User: The target is a MliC family protein from Burkholderiales.

Target sequence: MRRPGRAGAAGACAHSGPAATAPERVVRYACDRGETLEVRYRSHPDVAVLSYHGQRFELPIQPSGSGFAYGDGRHNLRGKGDALTLEVGRMVPLQCTAQP

Starting binder: MVRRAIRRLARMARNPRLRARARRDLKRFRSRQMRLFEEAFARIDELIERAGGGGRRAYYEALLERVTREEMRVERGLERVRKLLA

Structure prediction before any mutation:
């Protein structure tokens, strides 16, 4: 199982706040077409929680040859370094970059 | 009435006094349209899968093409408005 080790250098902080049973890293993305995304990367279990147009989706980690991948079959996040691609079914894919 | 909404947004975008409101309205309208298309595509995909084959599948595949073209047209229209506000 791959952990999202380089999901951007965005200001996610692993040391803040009360103890949590599922530590998470929050990354904000600037995307094409004026879109913005927020993804919360969690472990135990390894999931990404995507906030997209007012809805939240819990996406299990998926096998990936390079970088990281999360998806539930209809919503797929694929990324490497600061780059992220969001695929939602047959919608035009969204190309994104992590913000500080 | 998607075309009318996009034309209204474009008119607002061309008015300097309304640009901030145009940006807010564009974002909200875009979000609503993307959610509607996501739901439509998901539903059509289910109908295609359950149809299996034959004329019923062909009907839903034609519908899928129509919705795809509409989504692209809406995206182009919204991008034109965004450029006016850039």
């Amino acid at each position: 199982m791959r952990r999202p080790g380089r999901a951007g250098a965005a200001g996610a902080c692993a040391h803040s706040g009360p103890a949590a049973t599922a530590p998470e890293r929050v990354v904000r993305y600037a995307c094409d077409r004026g879109e913005t995304l927020e993804v919360r990367y969690r472990s135990h279990p390894d999931v990404a929680v995507l906030s997209y147009h007012g809805q939240r989706f819990e996406l299990p980690i998926q096998p990936s040859g390079s970088g990281f991948a999360y998806g539930d079959g209809r919503h797929n996040l694929r990324g490497k370094g600061d780059a992220l691609t969001l695929e939602v079914g047959r919608m035009v894919p969204l190309q994104c970059t992590a913000q500080p | 009435m998607v075309r009318r909404a996009i034309r209204r947004l474009a008119r607002m975008a061309r008015n300097p006094r309304l640009r901030a409101r145009a940006r807010r309205d564009l974002k909200r309208f875009r979000s609503r349209q993307m959610r509607l298309f996501e739901e439509a595509f998901a539903r059509i995909d289910e109908l295609i899968e359950r149809a299996g084959g034959g004329g019923r599948r062909a009907y839903y595949e034609a519908l899928l093409e129509r919705v795809t073209r509409e989504e692209m047209r809406v995206e182009r229209g919204l991008e034109r408005v965004r450029k006016l506000l850039a």

Reply: All structures and binding effects here are computed rather than measured, so they may be mistaken.

User: What happens in a first trial with I44L in the binder's second helix and L63R in its third?

Reply: The pair is predicted to be harmless, with no real gain either, so the starting design stays. Neither position holds a steady contact with the target before or after, although the binder's E71 now rests against the target's M91.

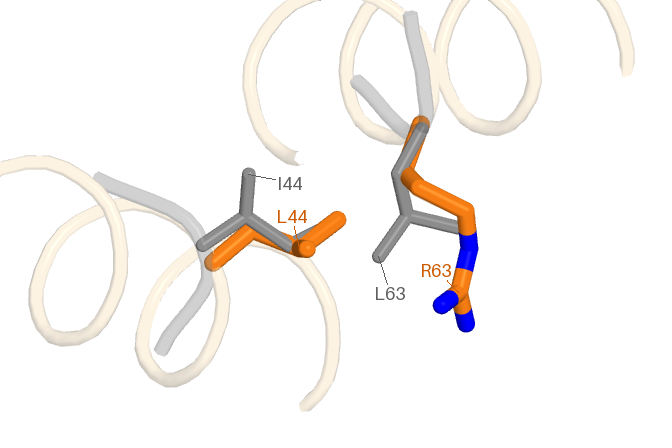
I44L and L63R, with no target residue near enough to draw; in close-ups, old side chains are gray, new ones orange and target residues blue. Throughout, dashed lines are the polar contacts of just the one model drawn; the text follows the consensus of the predictions, so the two can differ.

User: What about R82N, in the third helix?

Reply: That is predicted to be harmful, and it is dropped. The binder's R82 lies against the target's R33, and with asparagine there is no reliable model of the complex. The shorter side chain may be unable to reach that loop.

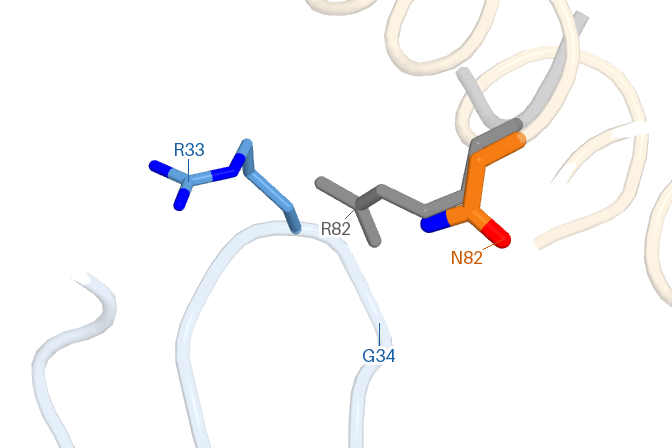
R82N with target residues R33 and G34.

User: And F41L with D45T, both in the second helix?

Reply: They are predicted to be very harmful and are not kept. The binder's F41 packs against the target's R90 and M91, while D45 forms salt bridges with the target's R74 and R90. The variant has no dependable placement. Losing either the broad ring or the negative charge could explain that.

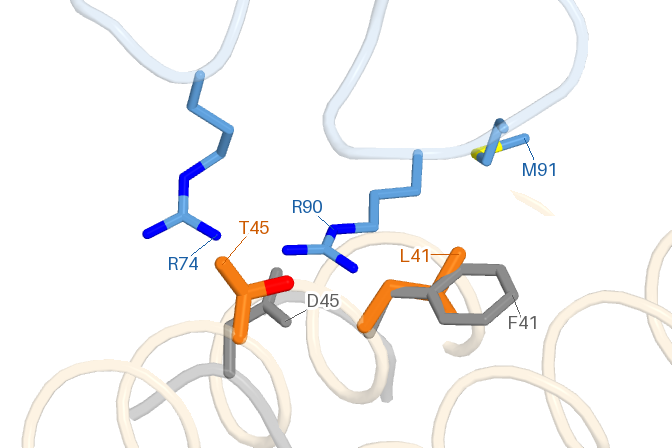
F41L and D45T with target residues R74, R90 and M91.

User: How do M72K and E75R fare in the third helix?

Reply: Together they are predicted to be helpful, giving the best design so far. Position 72 has no steady contact either way. The binder's E75 forms a salt bridge with the target's R33, whereas R75 lies against both R33 and V92. The binder's E38 also gains the target's M91, its R35 leaves the target's H53, and its R30 no longer holds a positive charge close to R33.

Arginine's long hydrocarbon stem may offer packing worth more than the salt bridge, though the two substitutions cannot be credited separately.

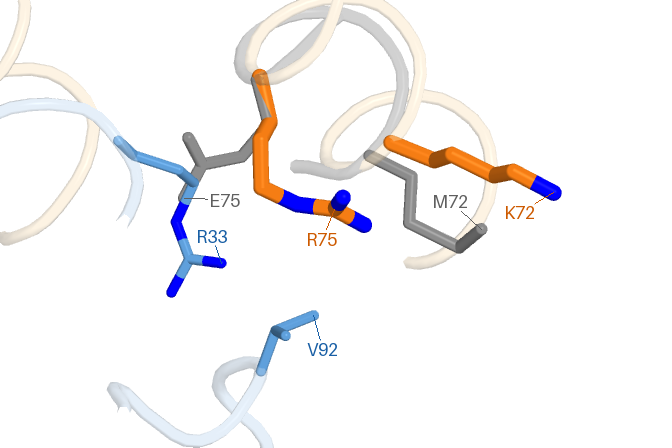
E75R and M72K with target residues R33 and V92.

User: What does I44L do alone on that design?

Reply: It is predicted to be helpful and joins the best design so far. Neither side chain steadily touches the target, so the contacts do not explain the gain. Leucine generally favors helices more than isoleucine does, and it might steady the helix carrying F41 and D45. The first trial showed no benefit, but it included L63R and had a different background.

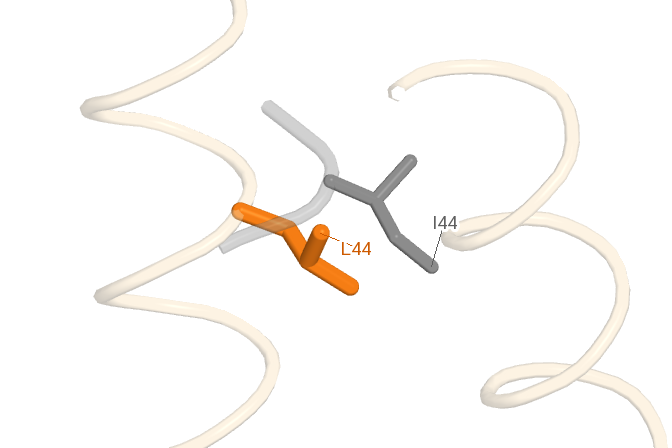
I44L, with no target residue near enough to draw.

User: Next is E71H, in the third helix.

Reply: This one is predicted to be harmful, so the glutamate stays. The binder's E71 only grazes the target's M91, and histidine packs against it properly. However, the binder's R75 now has its charge near the target's R33. Removing a nearby acid may leave that repulsion less well offset.

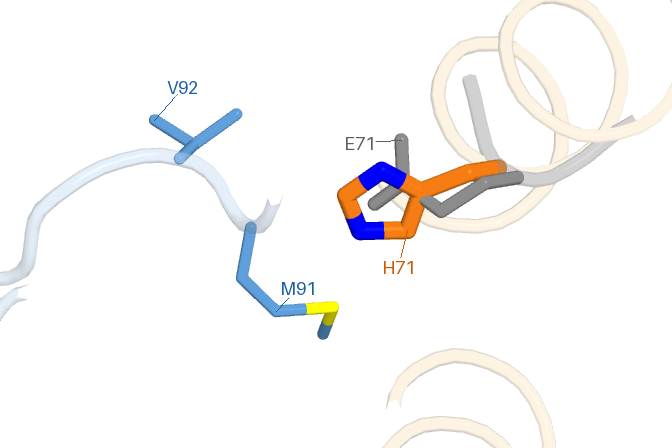
E71H with target residues M91 and V92.

User: What if the binder takes R30M in the second helix and R75N in the third?

Reply: The combination is predicted to be very harmful and is discarded. R30 makes a salt bridge with the target's E35, and R75 rests on the target's R33 and V92. Methionine cannot supply the charge, and asparagine offers little nonpolar surface. No convincing complex emerges, and either loss could be responsible.

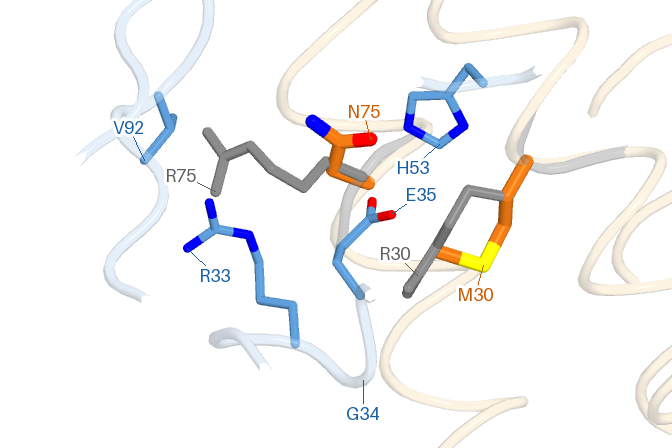
R30M and R75N laid onto the earlier design's pose, with target residues R33, G34, E35, H53 and V92.

User: And R21E, earlier in the second helix?

Reply: It is predicted to be harmless but no improvement, so it is not carried forward. Neither residue makes a lasting contact with the target, which probably explains why reversing the charge matters so little.

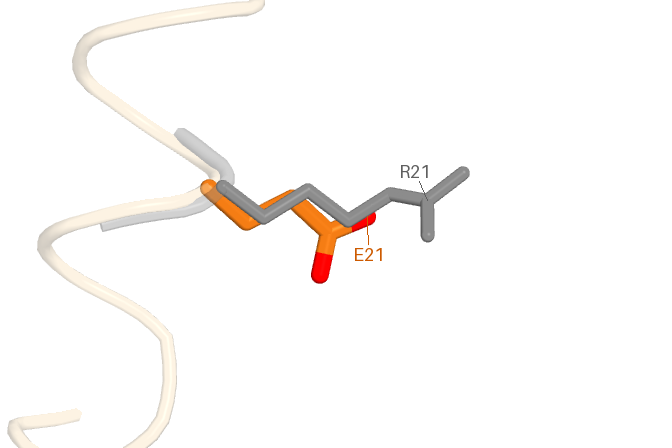
R21E, with no target residue near enough to draw.

User: How about A42E and D45S in the same helix?

Reply: This pair is predicted to be very harmful and is left behind. The binder's A42 sits against the target's R74, next to the D45 salt bridges with R74 and R90. The variant cannot be placed with confidence. An acid one turn away apparently does not replace D45, or else glutamate is too bulky for alanine's spot.

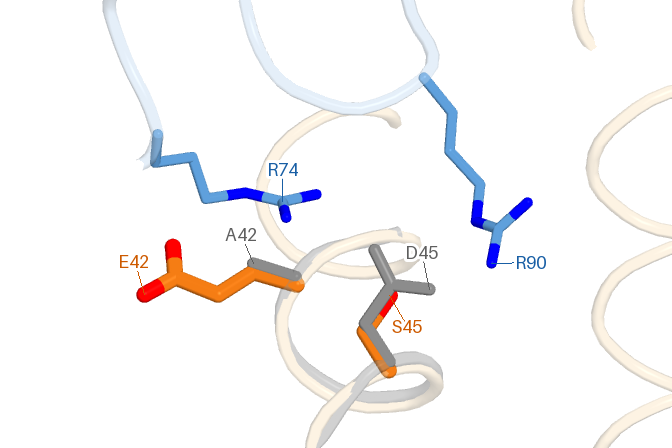
D45S and A42E laid onto the earlier design's pose, with target residues R74 and R90.

User: What does R82K do to the binder?

Reply: Although it keeps the charge, it is predicted to be very harmful, so R82 stays. As with asparagine, the model becomes too uncertain to show what replaces the contact with the target's R33. Arginines can stack their flat guanidinium groups despite their like charges. Neither lysine nor asparagine has that group, which may be why both fall short.

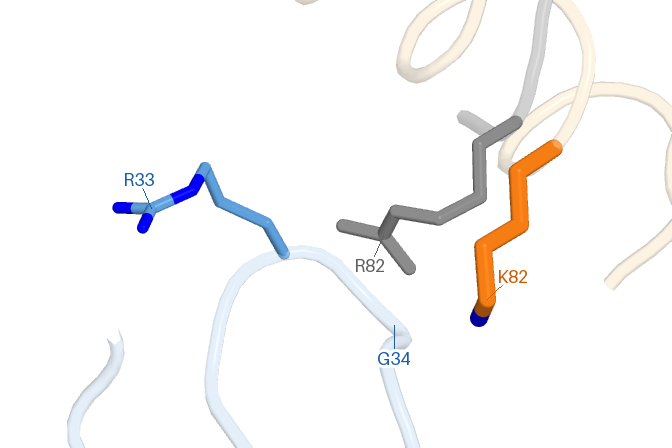
R82K with target residues R33 and G34.

User: The next trial combines A42T and E71L.

Reply: These are predicted to be very harmful, and neither is retained. The binder's A42 touches the target's R74, and its E71 brushes the target's M91. No trustworthy arrangement is found for the variant. Branched threonine could crowd R74 or weaken the helix, while leucine removes an acid, as E71H did. Their effects cannot be separated.

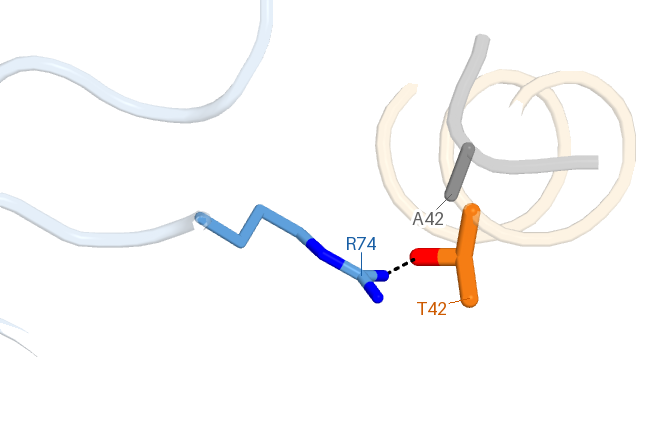
A42T with target residue R74.

User: What about D45E with L64E, one in the second helix and one in the third?

Reply: The two are predicted to be very harmful, leaving the best design so far unchanged. The binder's D45 and L64 both pack against the target's R90, and D45 pairs its charge with R74 and R90. The variant's binding mode is unresolved. Extra negative charge might seem suited to arginines, but the longer acid at 45 may be misaligned, or R90 may need leucine's nonpolar support.

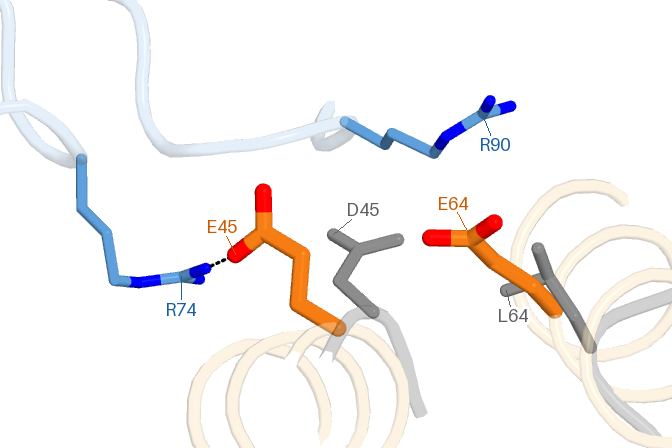
D45E and L64E with target residues R74 and R90.

User: And F41Y with D45L?

Reply: They too are predicted to be very harmful and are set aside, with no reliable complex to inspect. Tyrosine adds a hydroxyl to the ring that lies on the target's R90 and M91, and leucine cannot form the salt bridges to its R74 and R90. I suspect the missing aspartate, but this trial does not isolate it.

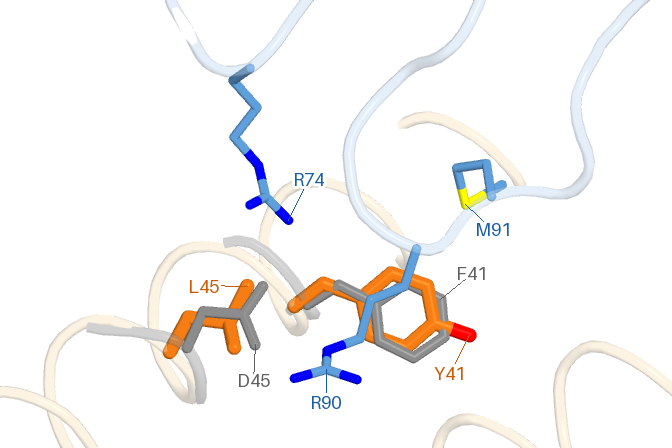
F41Y and D45L laid onto the earlier design's pose, with target residues R74, R90 and M91.

User: What happens with R35Y and D45Y, both in the second helix?

Reply: The result is predicted to be very harmful, so both are dropped. The binder's R35 hydrogen bonds to the backbone of the target's H53 and touches Q55, whereas Y35 has no steady partner. Y45 gives up the salt bridges to the target's R74 and R90, packing instead against Y52, H53, H75 and V88 and hydrogen bonding to H75. The binder sits differently altogether, so these contacts seem to replace the original fit rather than add to it.

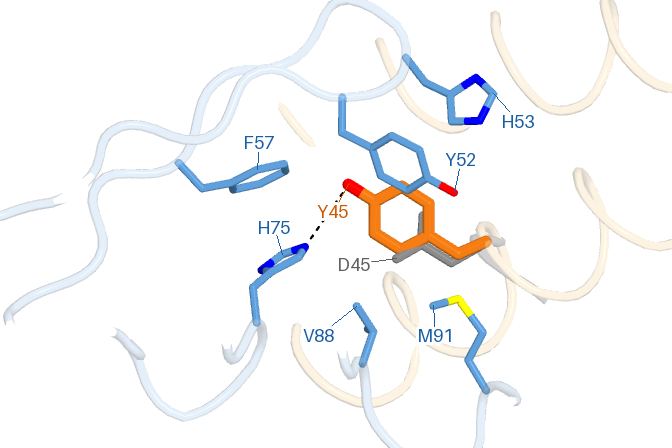
D45Y, with the old binder laid onto the new pose and target residues Y52, H53, F57, H75, V88 and M91.

User: How does the binder respond to R30K?

Reply: The substitution is predicted to be harmful, and R30 stays. Lysine keeps the salt bridge to the target's E35, adds a hydrogen bond to the R33 backbone and touches H53. The binder's E71 also settles against the target's M91. These contacts do not account for the decline, but they show that added contacts need not mean better predicted binding.

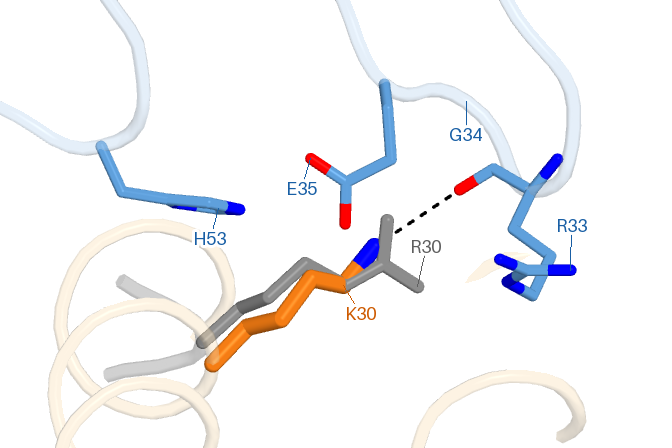
R30K with target residues R33, G34, E35 and H53.

User: And R75L, in the third helix?

Reply: It is predicted to be very helpful, making this the best design so far. Leucine packs against the same target residues as arginine, R33 and V92. The binder's E71 now lies against the target's M91 and V92 and hydrogen bonds to the V92 backbone. Meanwhile, the binder loses the salt bridge from R30 to the target's E35 and the contact from F37 to M91.

Leucine probably covers V92 and the stem of R33 without bringing a second positive charge there. That reading also fits the earlier variants containing polar glutamate or asparagine at 75, both predicted to fare worse.

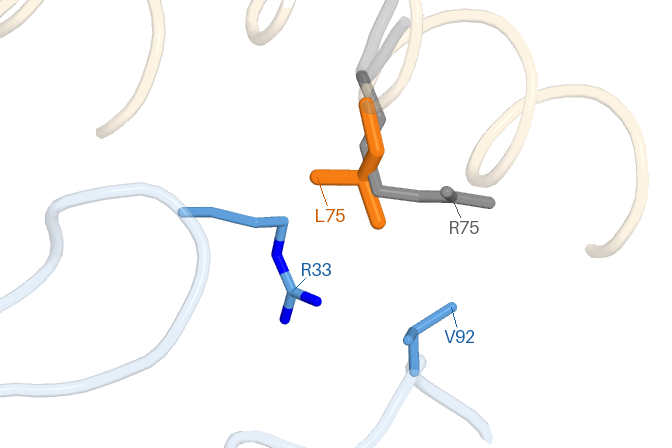
R75L with target residues R33 and V92.

User: What about F41V and A42D, neighbors in the second helix?

Reply: That pair is predicted to be very harmful and is not adopted. The binder's F41 covers the target's R90 and M91, and A42 meets R74, but the variant has no credible placement. Valine is much smaller than phenylalanine, and both new residues are poor helix formers. Here the design suffers even with D45 intact, though either substitution could be the cause.

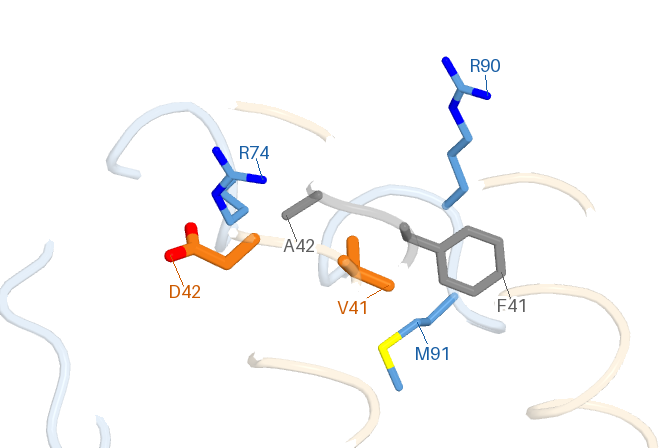
F41V and A42D with target residues R74, R90 and M91.

User: How do M1D, at the binder's tip, and E38M, in the second helix, turn out?

Reply: They are predicted to be helpful, and both enter the best design so far. Position 1 stays clear of the target. The binder's E38 hydrogen bonds to the target's H75 and packs against H75, V88 and M91. M38 gives up H75, keeps V88 and M91, and reaches Y52 and Q55. The binder's R35 trades its backbone hydrogen bond to the target's H53, and its contact with Q55, for packing against H53. The binder's A42 leaves the target's R74.

Flexible, nonpolar methionine plausibly suits this largely hydrophobic patch, although a contribution from M1D cannot be excluded.

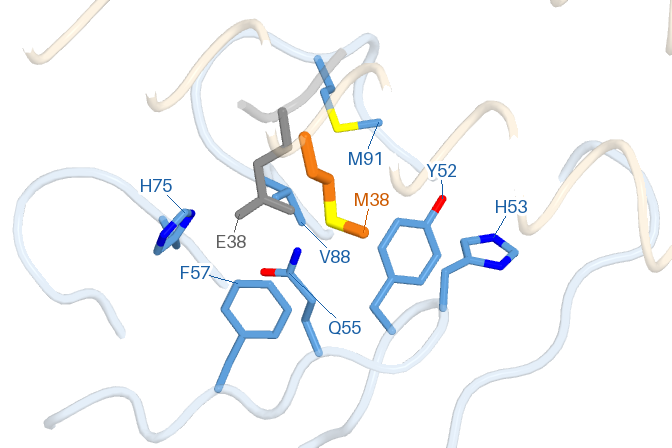
E38M with target residues Y52, H53, Q55, F57, H75, V88 and M91.

User: Which design is best overall?

Reply: The one from that last trial, carrying M1D, E38M, I44L, M72K and E75L relative to the start. It is predicted to bind far better than the starting design, and its interface is modelled with confidence.

Final binder: DVRRAIRRLARMARNPRLRARARRDLKRFRSRQMRLFMEAFARLDELIERAGGGGRRAYYEALLERVTREEKRVLRGLERVRKLLA

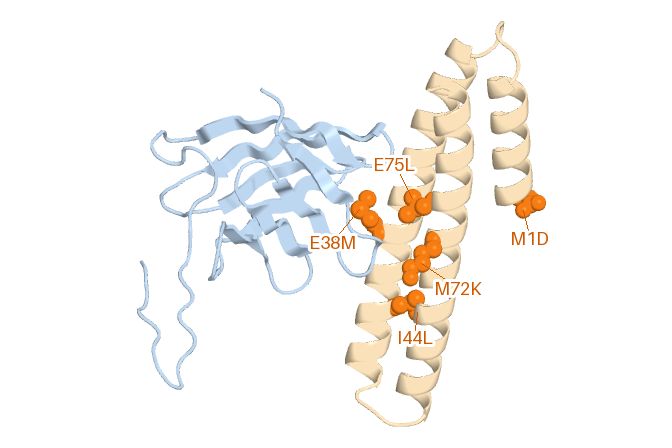
The whole final complex, with the target pale blue, the binder pale orange and side chains that differ from the start as orange spheres.

User: What does this target want from a binder?

Reply: The predictions favor nonpolar packing around the target's V88, M91 and V92, with a few well-placed charges. On the binder's second helix, that means methionines at 34 and 38 and phenylalanine at 41, all touching M91. Aspartate at 45 pairs with the target's R74 and R90, and the binder's L64 supports R90. The binder's R30, S31 and R35 gather around the target's H53.

On the third helix, they favor leucine at 75 against the target's R33 and V92, and arginine at 82 against R33. The binder's E71 reaches the V92 backbone, with K72 also resting on V92. Away from the interface, leucine is preferred at 44.

The predictions argue against lysine at 30 or 82, asparagine at 82, histidine at 71 and a charged side chain at 75. Every variant altering F41, A42, D45 or L64 also fares far worse, so those are best left alone, though each was changed only alongside another substitution.